The target is a CENP-V/GFA domain-containing protein.

Target sequence: MSYQSEAEPRYSFNCHCRDCQKVTGSAYAPIAFFHQSELKVSGELKYFETLGSSGRAIKRAFCPTCGSQLFGLPEIAPEMISIRAGTLDDPSLYQPRAEVFVSQAYAWDTLNPNLRHFEKMIEKSKK

Starting antibody Fv, numbered sequentially along each chain: VH: EVQLVQSGAEVKKPGASVKVSCKASGYNLTYAITHWVRQAPGQGLEWIGYILLIFESTTYRRKFQGRVTMTADTSTSTVYMELSSLRSEDTAVYYCARIAGEGSGFSFAYWGQGTLVTVSS VL: DVQVTQSPSSLSASVGDRVTITCRSSQSVTKFKGGYLLSWYLHKPGKAPQLLIYEASNRASGVPDRFSGSGSGTDFTLTISSLQPEDFATYYCQQFDLGLGTFGQGTKVEIK

This is the structural model for those sequences.
Amino acid sequence: MSYQSEAEPRYSFNCHCRDCQKVTGSAYAPIAFFHQSELKVSGELKYFETLGSSGRAIKRAFCPTCGSQLFGLPEIAPEMISIRAGTLDDPSLYQPRAEVFVSQAYAWDTLNPNLRHFEKMIEKSKK
Amino acid sequence: EVQLVQSGAEVKKPGASVKVSCKASGYNLTYAITHWVRQAPGQGLEWIGYILLIFESTTYRRKFQGRVTMTADTSTSTVYMELSSLRSEDTAVYYCARIAGEGSGFSFAYWGQGTLVTVSS
Amino acid sequence: DVQVTQSPSSLSASVGDRVTITCRSSQSVTKFKGGYLLSWYLHKPGKAPQLLIYEASNRASGVPDRFSGSGSGTDFTLTISSLQPEDFATYYCQQFDLGLGTFGQGTKVEIK
């Protein structure tokens, strides 16, 4: 089971929501986003659907052999695919631009102070 | 439920710019990709590009690179497409579009009603 | 850039006829989770395009079962098993590659 992309991520952020904590067994998920036509996926996958912290359905793909979480297919942006940074062939390409759902982070979590922090999902300025 | 409502018809002279609006309702524009497609009289459908608001990401067909700009205003849930340096060949009906979402693949299920832009000297 | 060519460019047919339209891509169409990123649309003057087929072979909601899609790789087909009066329109295939969308040039289906 593998995937390949010749494009750079269109955006990356660390997601601290409870669903991401549970799915990773960690403080947050390091997420990079691509358009689905930028990825070539090979091999067998297993999918689970859950409700995300935004209340929208999220479909997550796992390797059926080892259980590694590989990518997510969010319903509200169905053309996009999210990749977990730890599964990148070159993890140094991961350069998060924000911390999201910091309102759900626990005290033992460490947030990067040099990134924008959002209580929930990224918002555009209202001005 | 999901609706895309576009601004009205425009008549422009060559060399001018036009800015077409697409007001979205029934979903959160911030997380959706909005595509633009046009059809000139007697011609086929032509994909122009898209904008994804949450990431401030735009992608344009090379033919339009440098002449098209897509922007959005989340407070009014509106996407804009501006086309500059207009020529008579830009006369067309311009559509905004998005996909249906759940399990439907990456095909445009929702379309605006279209905006006729006429470029005449 | 990916090029998408439809055949024929136009055709004349009668109600009840079986119609077949082909779509050829200059390179293999992107395949994701078992589905090709290829769609078919119906378009009538004065109306927005209507989605017929997504992922090459799946009918969109509300589309009659006389419409079917098939194909793989570079070659795809839309079939109308028994043409109806409302089916006289122009048909387009469309794909995505590297974030870029591409429509075929269209196939006009006219009444004979």

All structures and binding effects described here are computed predictions, not measurements.

## Variant 1

Q: With the starting design as the reference, what do heavy F55->H and light F32->N do?

A: The variant is predicted to bind far worse and cannot be placed reliably. In the reference, heavy F55 in CDR-H2 rests against target Y11, F33 and M80, while light F32 in CDR-L1 meets a patch including target V41, F71, L73 and I81. Polar replacements probably suit these hydrophobic surfaces poorly.

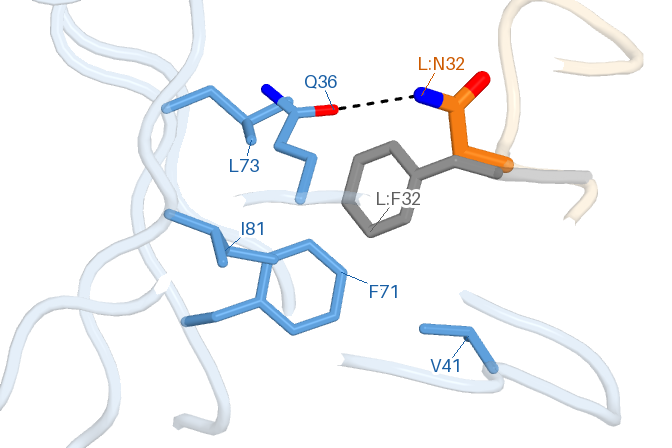
Light F32->N, with the old side chain gray, the new one orange, and target Q36, V41, F71, L73 and I81 blue. The close-ups each come from a single predicted structure, whose polar contacts are dashed; the text follows the consensus of the predictions, so the two can differ.

## Variant 2

Q: What about heavy T30->R and F106->Y with light T30->Y and K33->R?

A: Predicted binding is far worse. Heavy F106 in CDR-H3 originally touches target Q36, P78 and E79, and light T30 touches target S37. All four side chains grow, so crowding is possible, but no dependable structure shows the cause.

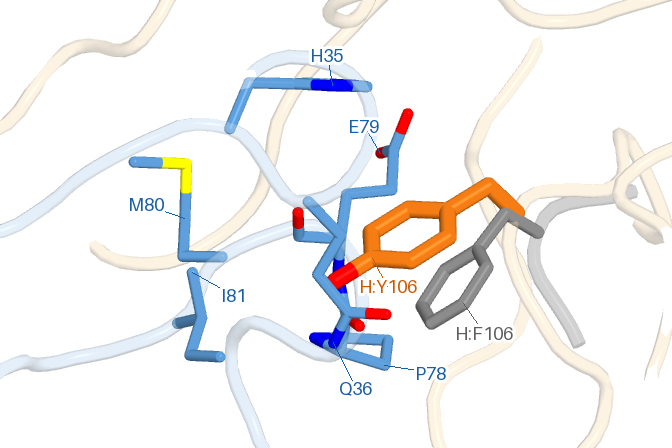
Heavy F106->Y, overlaid on the reference pose, near target Q36, P78 and E79.

## Variant 3

Q: How do heavy F55->I and T59->D fare in CDR-H2?

A: This variant is expected to bind far worse, and its pose is uncertain. It removes the ring beside target Y11 and F33 and the threonine that hydrogen-bonds to target R10. Either loss could matter.

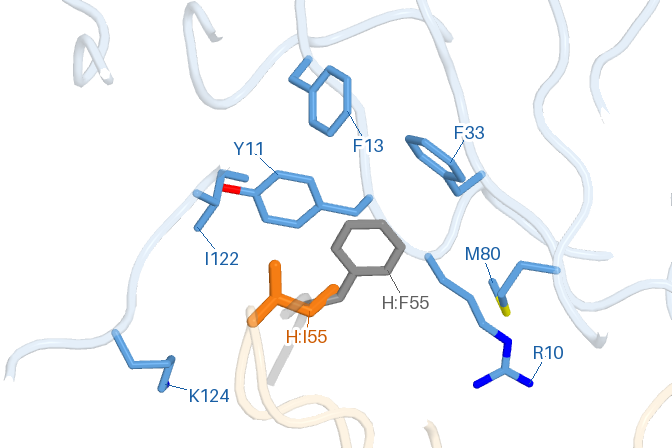
Heavy F55->I, overlaid on the reference pose, near target Y11, F33 and M80.

## Variant 4

Q: What happens with heavy F106->L alone?

A: It is predicted to bind better and becomes the reference. Leucine keeps contact with target Q36 and E79 but lets go of P78, and a few contacts elsewhere disappear. The smaller side chain may fit more easily, though the contacts do not explain the gain.

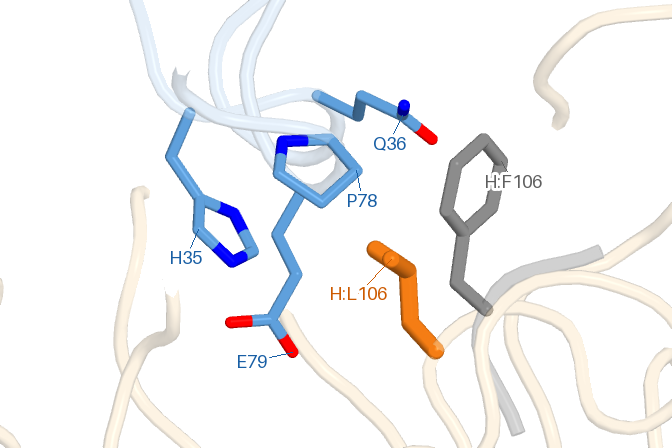
Heavy F106->L beside target H35, Q36, P78 and E79.

## Variant 5

Q: What if heavy E56->W and light K33->L remove two charges?

A: Modelled binding is better, and both mutations enter the reference. Heavy position 56 trades a salt bridge with target K124 for packing against it, while heavy S57 gains a hydrogen bond to target R10. Light position 33 shifts from target L73 to Y47. Leucine plausibly suits that hydrophobic area better than lysine, but neither mutation is tested alone.

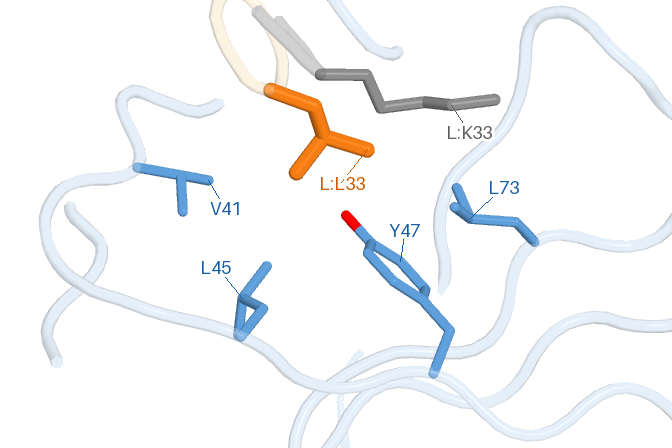
Light K33->L among target V41, L45, Y47 and L73.

## Variant 6

Q: What comes of heavy A32->Y, W56->E, S57->D and G101->E?

A: The combination is predicted to bind better and is carried forward as the reference. Heavy Y32 reaches target R56 and P78, where alanine had no steady contact, and heavy E101 makes a backbone hydrogen bond with target R56. The restored heavy E56 forms salt bridges with target R97 and K124, and heavy D57 turns a hydrogen bond with target R10 into another. Matching these positive charges probably helps, though no single mutation can be credited.

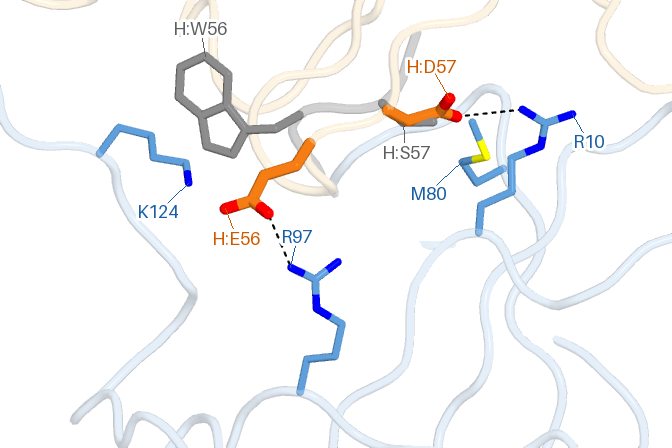
Heavy W56->E and S57->D with target R10, R97 and K124.

## Variant 7

Q: How do heavy Y31->F and D57->G combine with light F32->Y and L98->N?

A: The variant is predicted to bind worse. Without its hydroxyl, heavy position 31 in CDR-H1 loses a hydrogen bond to the target I122 backbone, and its contacts with target A77 and M121 also go. Glycine forfeits the salt bridge to target R10, while the light mutations give up target L73 and E38. New bonds to target K40 apparently do not compensate.

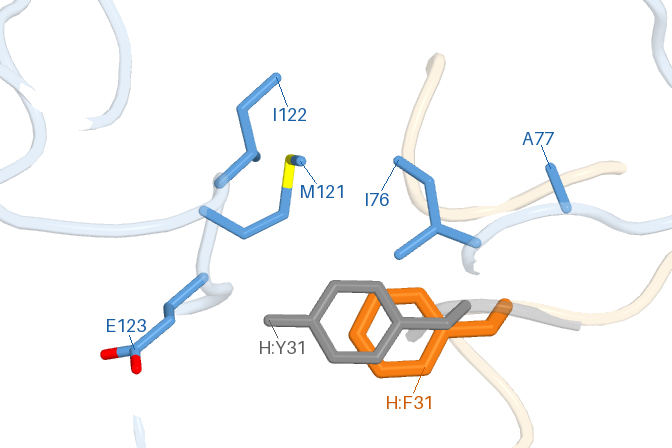
Heavy Y31->F near target I76, A77, M121 and I122.

## Variant 8

Q: What follows from heavy I99->R in CDR-H3 and light L98->F in CDR-L3?

A: Computed binding is worse than for the reference. Light F98 keeps the backbone hydrogen bonds and adds contact with target A7. Heavy R99 still lies against target P78 and E79, but heavy H35 loses its hydrogen bond and packing with that glutamate.

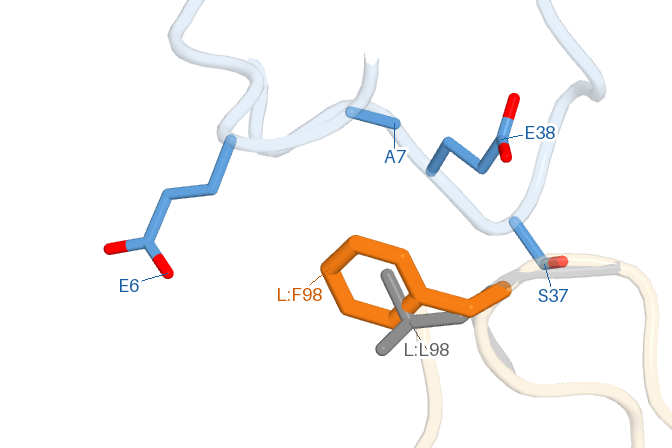
Light L98->F beside target A7, S37 and E38.

## Variant 9

Q: And heavy I99->R by itself?

A: It too is predicted to bind worse, so this mutation alone is enough for a loss. Despite its positive charge, arginine forms no salt bridge with target E79, and heavy H35 again loses its hold there. The longer side chain probably disturbs that pairing.

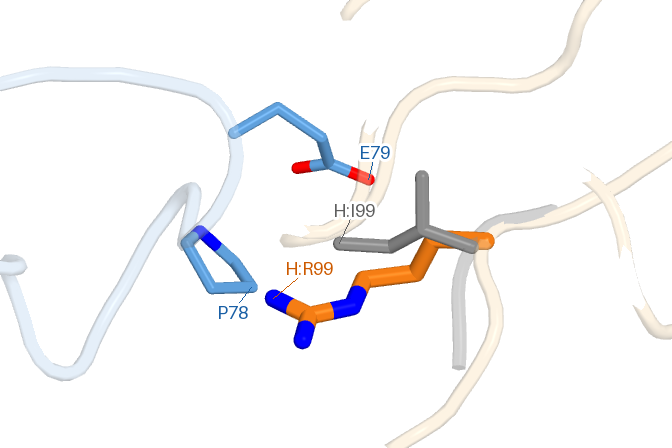
Heavy I99->R against target P78 and E79.

## Variant 10

Q: What is the effect of heavy H35->Y and F55->P with light L98->Y and G99->K?

A: The prediction is far worse binding. Heavy Y35 keeps the hydrogen bond to target E79, but heavy P55 touches only target Y11, leaving F33, A77 and M80. Both light positions lose backbone bonding to target S37. Lost packing and a disturbed CDR-L3 may both contribute.

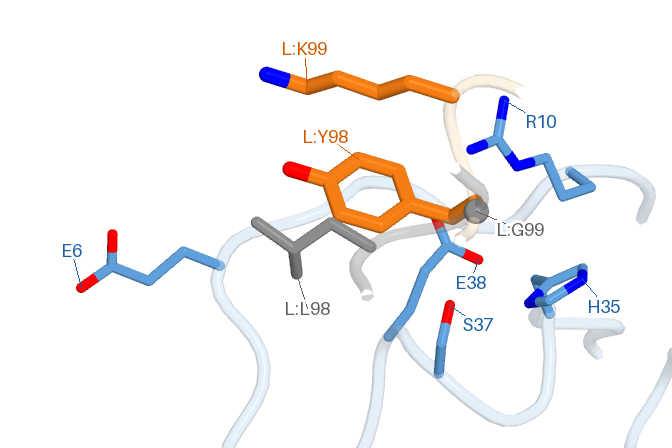
Light L98->Y and G99->K near target R10, S37 and E38.

## Variant 11

Q: Where do heavy I33->V and F55->Q with light L37->F and F96->Y lead?

A: To far worse predicted binding, with no trustworthy pose. In the reference, heavy I33 touches target E79, light L37 target Q36 and S37, and light F96 target H35. Polar glutamine in place of the heavy F55 ring is a likely problem, but any of these mutations could share the blame.

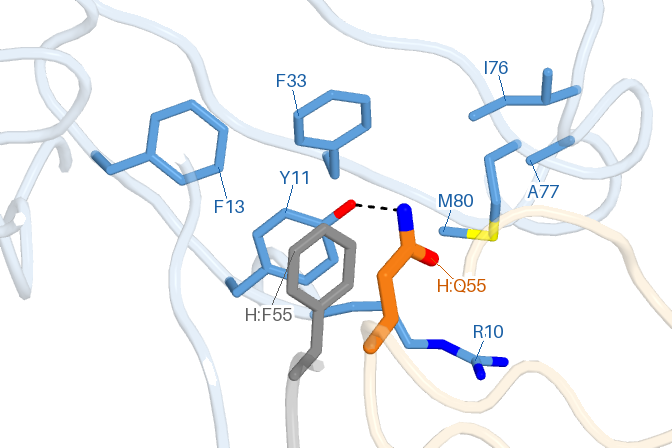
Heavy F55->Q with target Y11, F33, A77 and M80.

## Variant 12

Q: How about heavy F55->D, E56->D and T59->Q with light K33's replacement changed again, L33->S?

A: This set is expected to bind far worse. Heavy D55 retains only target Y11, the shorter heavy D56 reaches target K124 but not R97, and heavy Q59 touches target R10 without the hydrogen bond. Light S33 loses target F71 and L73 and only grazes Y47. Uncovering both hydrophobic patches is probably costly.

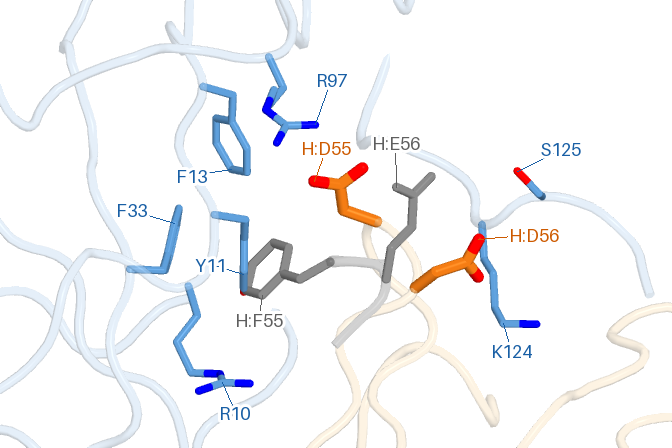
Heavy F55->D and E56->D near target Y11, F33, R97 and K124.

## Variant 13

Q: What do heavy T30->D and light L37->Y change?

A: The variant is predicted to bind about the same, so the reference stays. Both positions keep their packing and add hydrogen bonds, heavy D30 to target K124 and S125, and light Y37 to target Q36. Light F32 and L33 each lose some packing, which, with the cost of stripping water from polar groups, may cancel the gain.

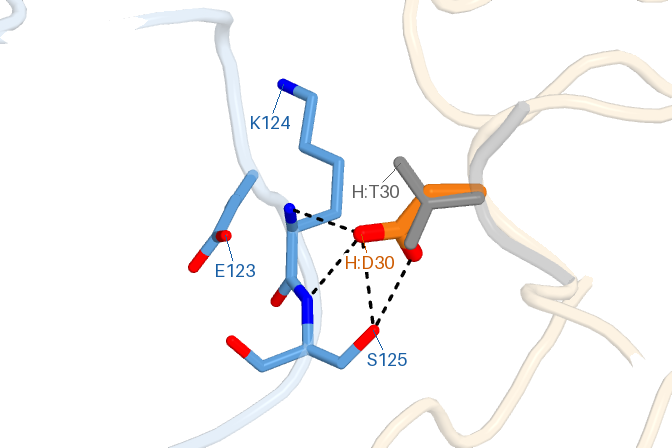
Heavy T30->D beside target E123, K124 and S125.

## Variant 14

Q: What results from heavy I54->Y and E101->T with light T30->Y and G99->T?

A: Modelled binding is far worse. Heavy Y54 keeps target I76, M121 and I122, and both light mutations add contacts. However, heavy T101 loses target R56, heavy Y31 loses target M121 and I122, and heavy Y50 loses its bond to target R10. The bulkier heavy Y54 may displace heavy Y31, though the contacts only partly explain so large a drop.

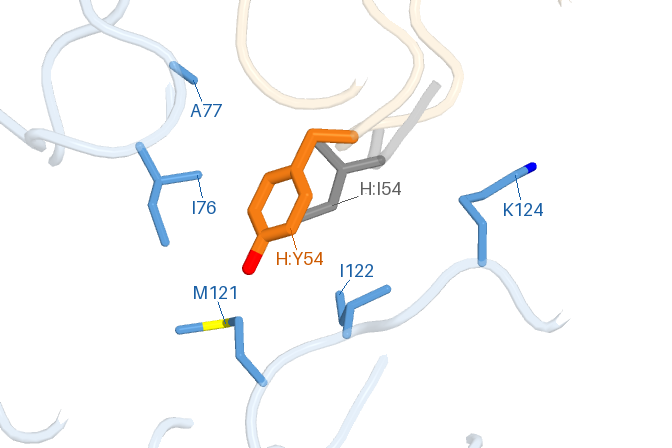
Heavy I54->Y among target I76, M121 and I122.

## Variant 15

Q: How do heavy Y31->F, I33->Y and F55->L fare with light F32->T?

A: The variant is predicted to bind far worse. Heavy L55 keeps most of phenylalanine's partners, and heavy Y33 adds target M80. But heavy F31 loses target M121 and I122, while light T32 leaves target L73 and I81 and only brushes Q36. Threonine is probably too small and polar for that patch, although its effect is not isolated.

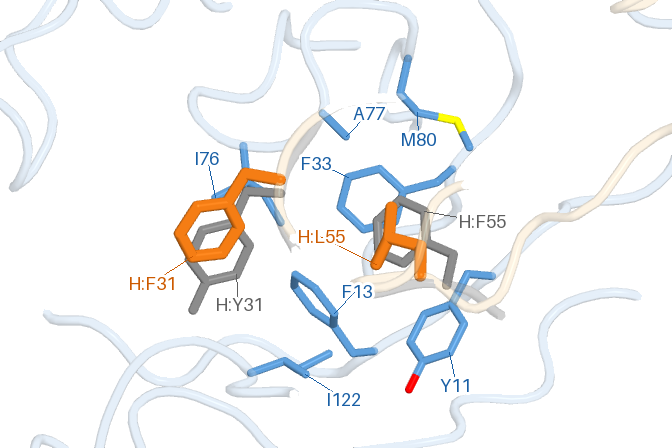
Heavy F55->L and Y31->F near target Y11, F33, I76, M80 and I122.

## The resulting design

The overall best is variant 6, predicted to bind far better than the start, with a confidently modelled interface. It carries heavy A32->Y, S57->D, G101->E and F106->L, plus light K33->L.

Final sequence: VH: EVQLVQSGAEVKKPGASVKVSCKASGYNLTYYITHWVRQAPGQGLEWIGYILLIFEDTTYRRKFQGRVTMTADTSTSTVYMELSSLRSEDTAVYYCARIAEEGSGLSFAYWGQGTLVTVSS VL: DVQVTQSPSSLSASVGDRVTITCRSSQSVTKFLGGYLLSWYLHKPGKAPQLLIYEASNRASGVPDRFSGSGSGTDFTLTISSLQPEDFATYYCQQFDLGLGTFGQGTKVEIK

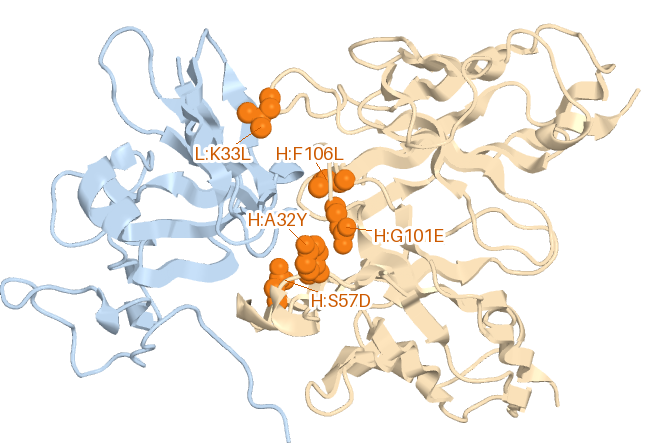
The final complex, with the target pale blue, the binder pale orange and side chains that differ from the start as orange spheres.

## What this target wants

The predictions favor hydrophobic cover on two patches: heavy F55 against target Y11, F33 and M80, and light F32 and L33 against target Y47, F71, L73 and I81. Every variant replacing either phenylalanine is predicted to bind worse, though each also carries other mutations.

They also favor acidic residues at heavy 56 and 57, facing target R97, K124 and R10, and heavy Y32 and E101 near target R56, all supported as a group. Heavy Y31 and I54 cover target I76, M121 and I122, with the tyrosine supplying hydrogen bonds, while light L98 and G99 hold target S37 through backbone bonds.

The clearest evidence lies around target E79, where the predictions prefer leucine to phenylalanine at heavy 106 and isoleucine to arginine at heavy 99, with the heavy H35 hydrogen bond intact. They argue against polar residues on the hydrophobic patches, and against larger side chains that add contacts at the expense of existing ones.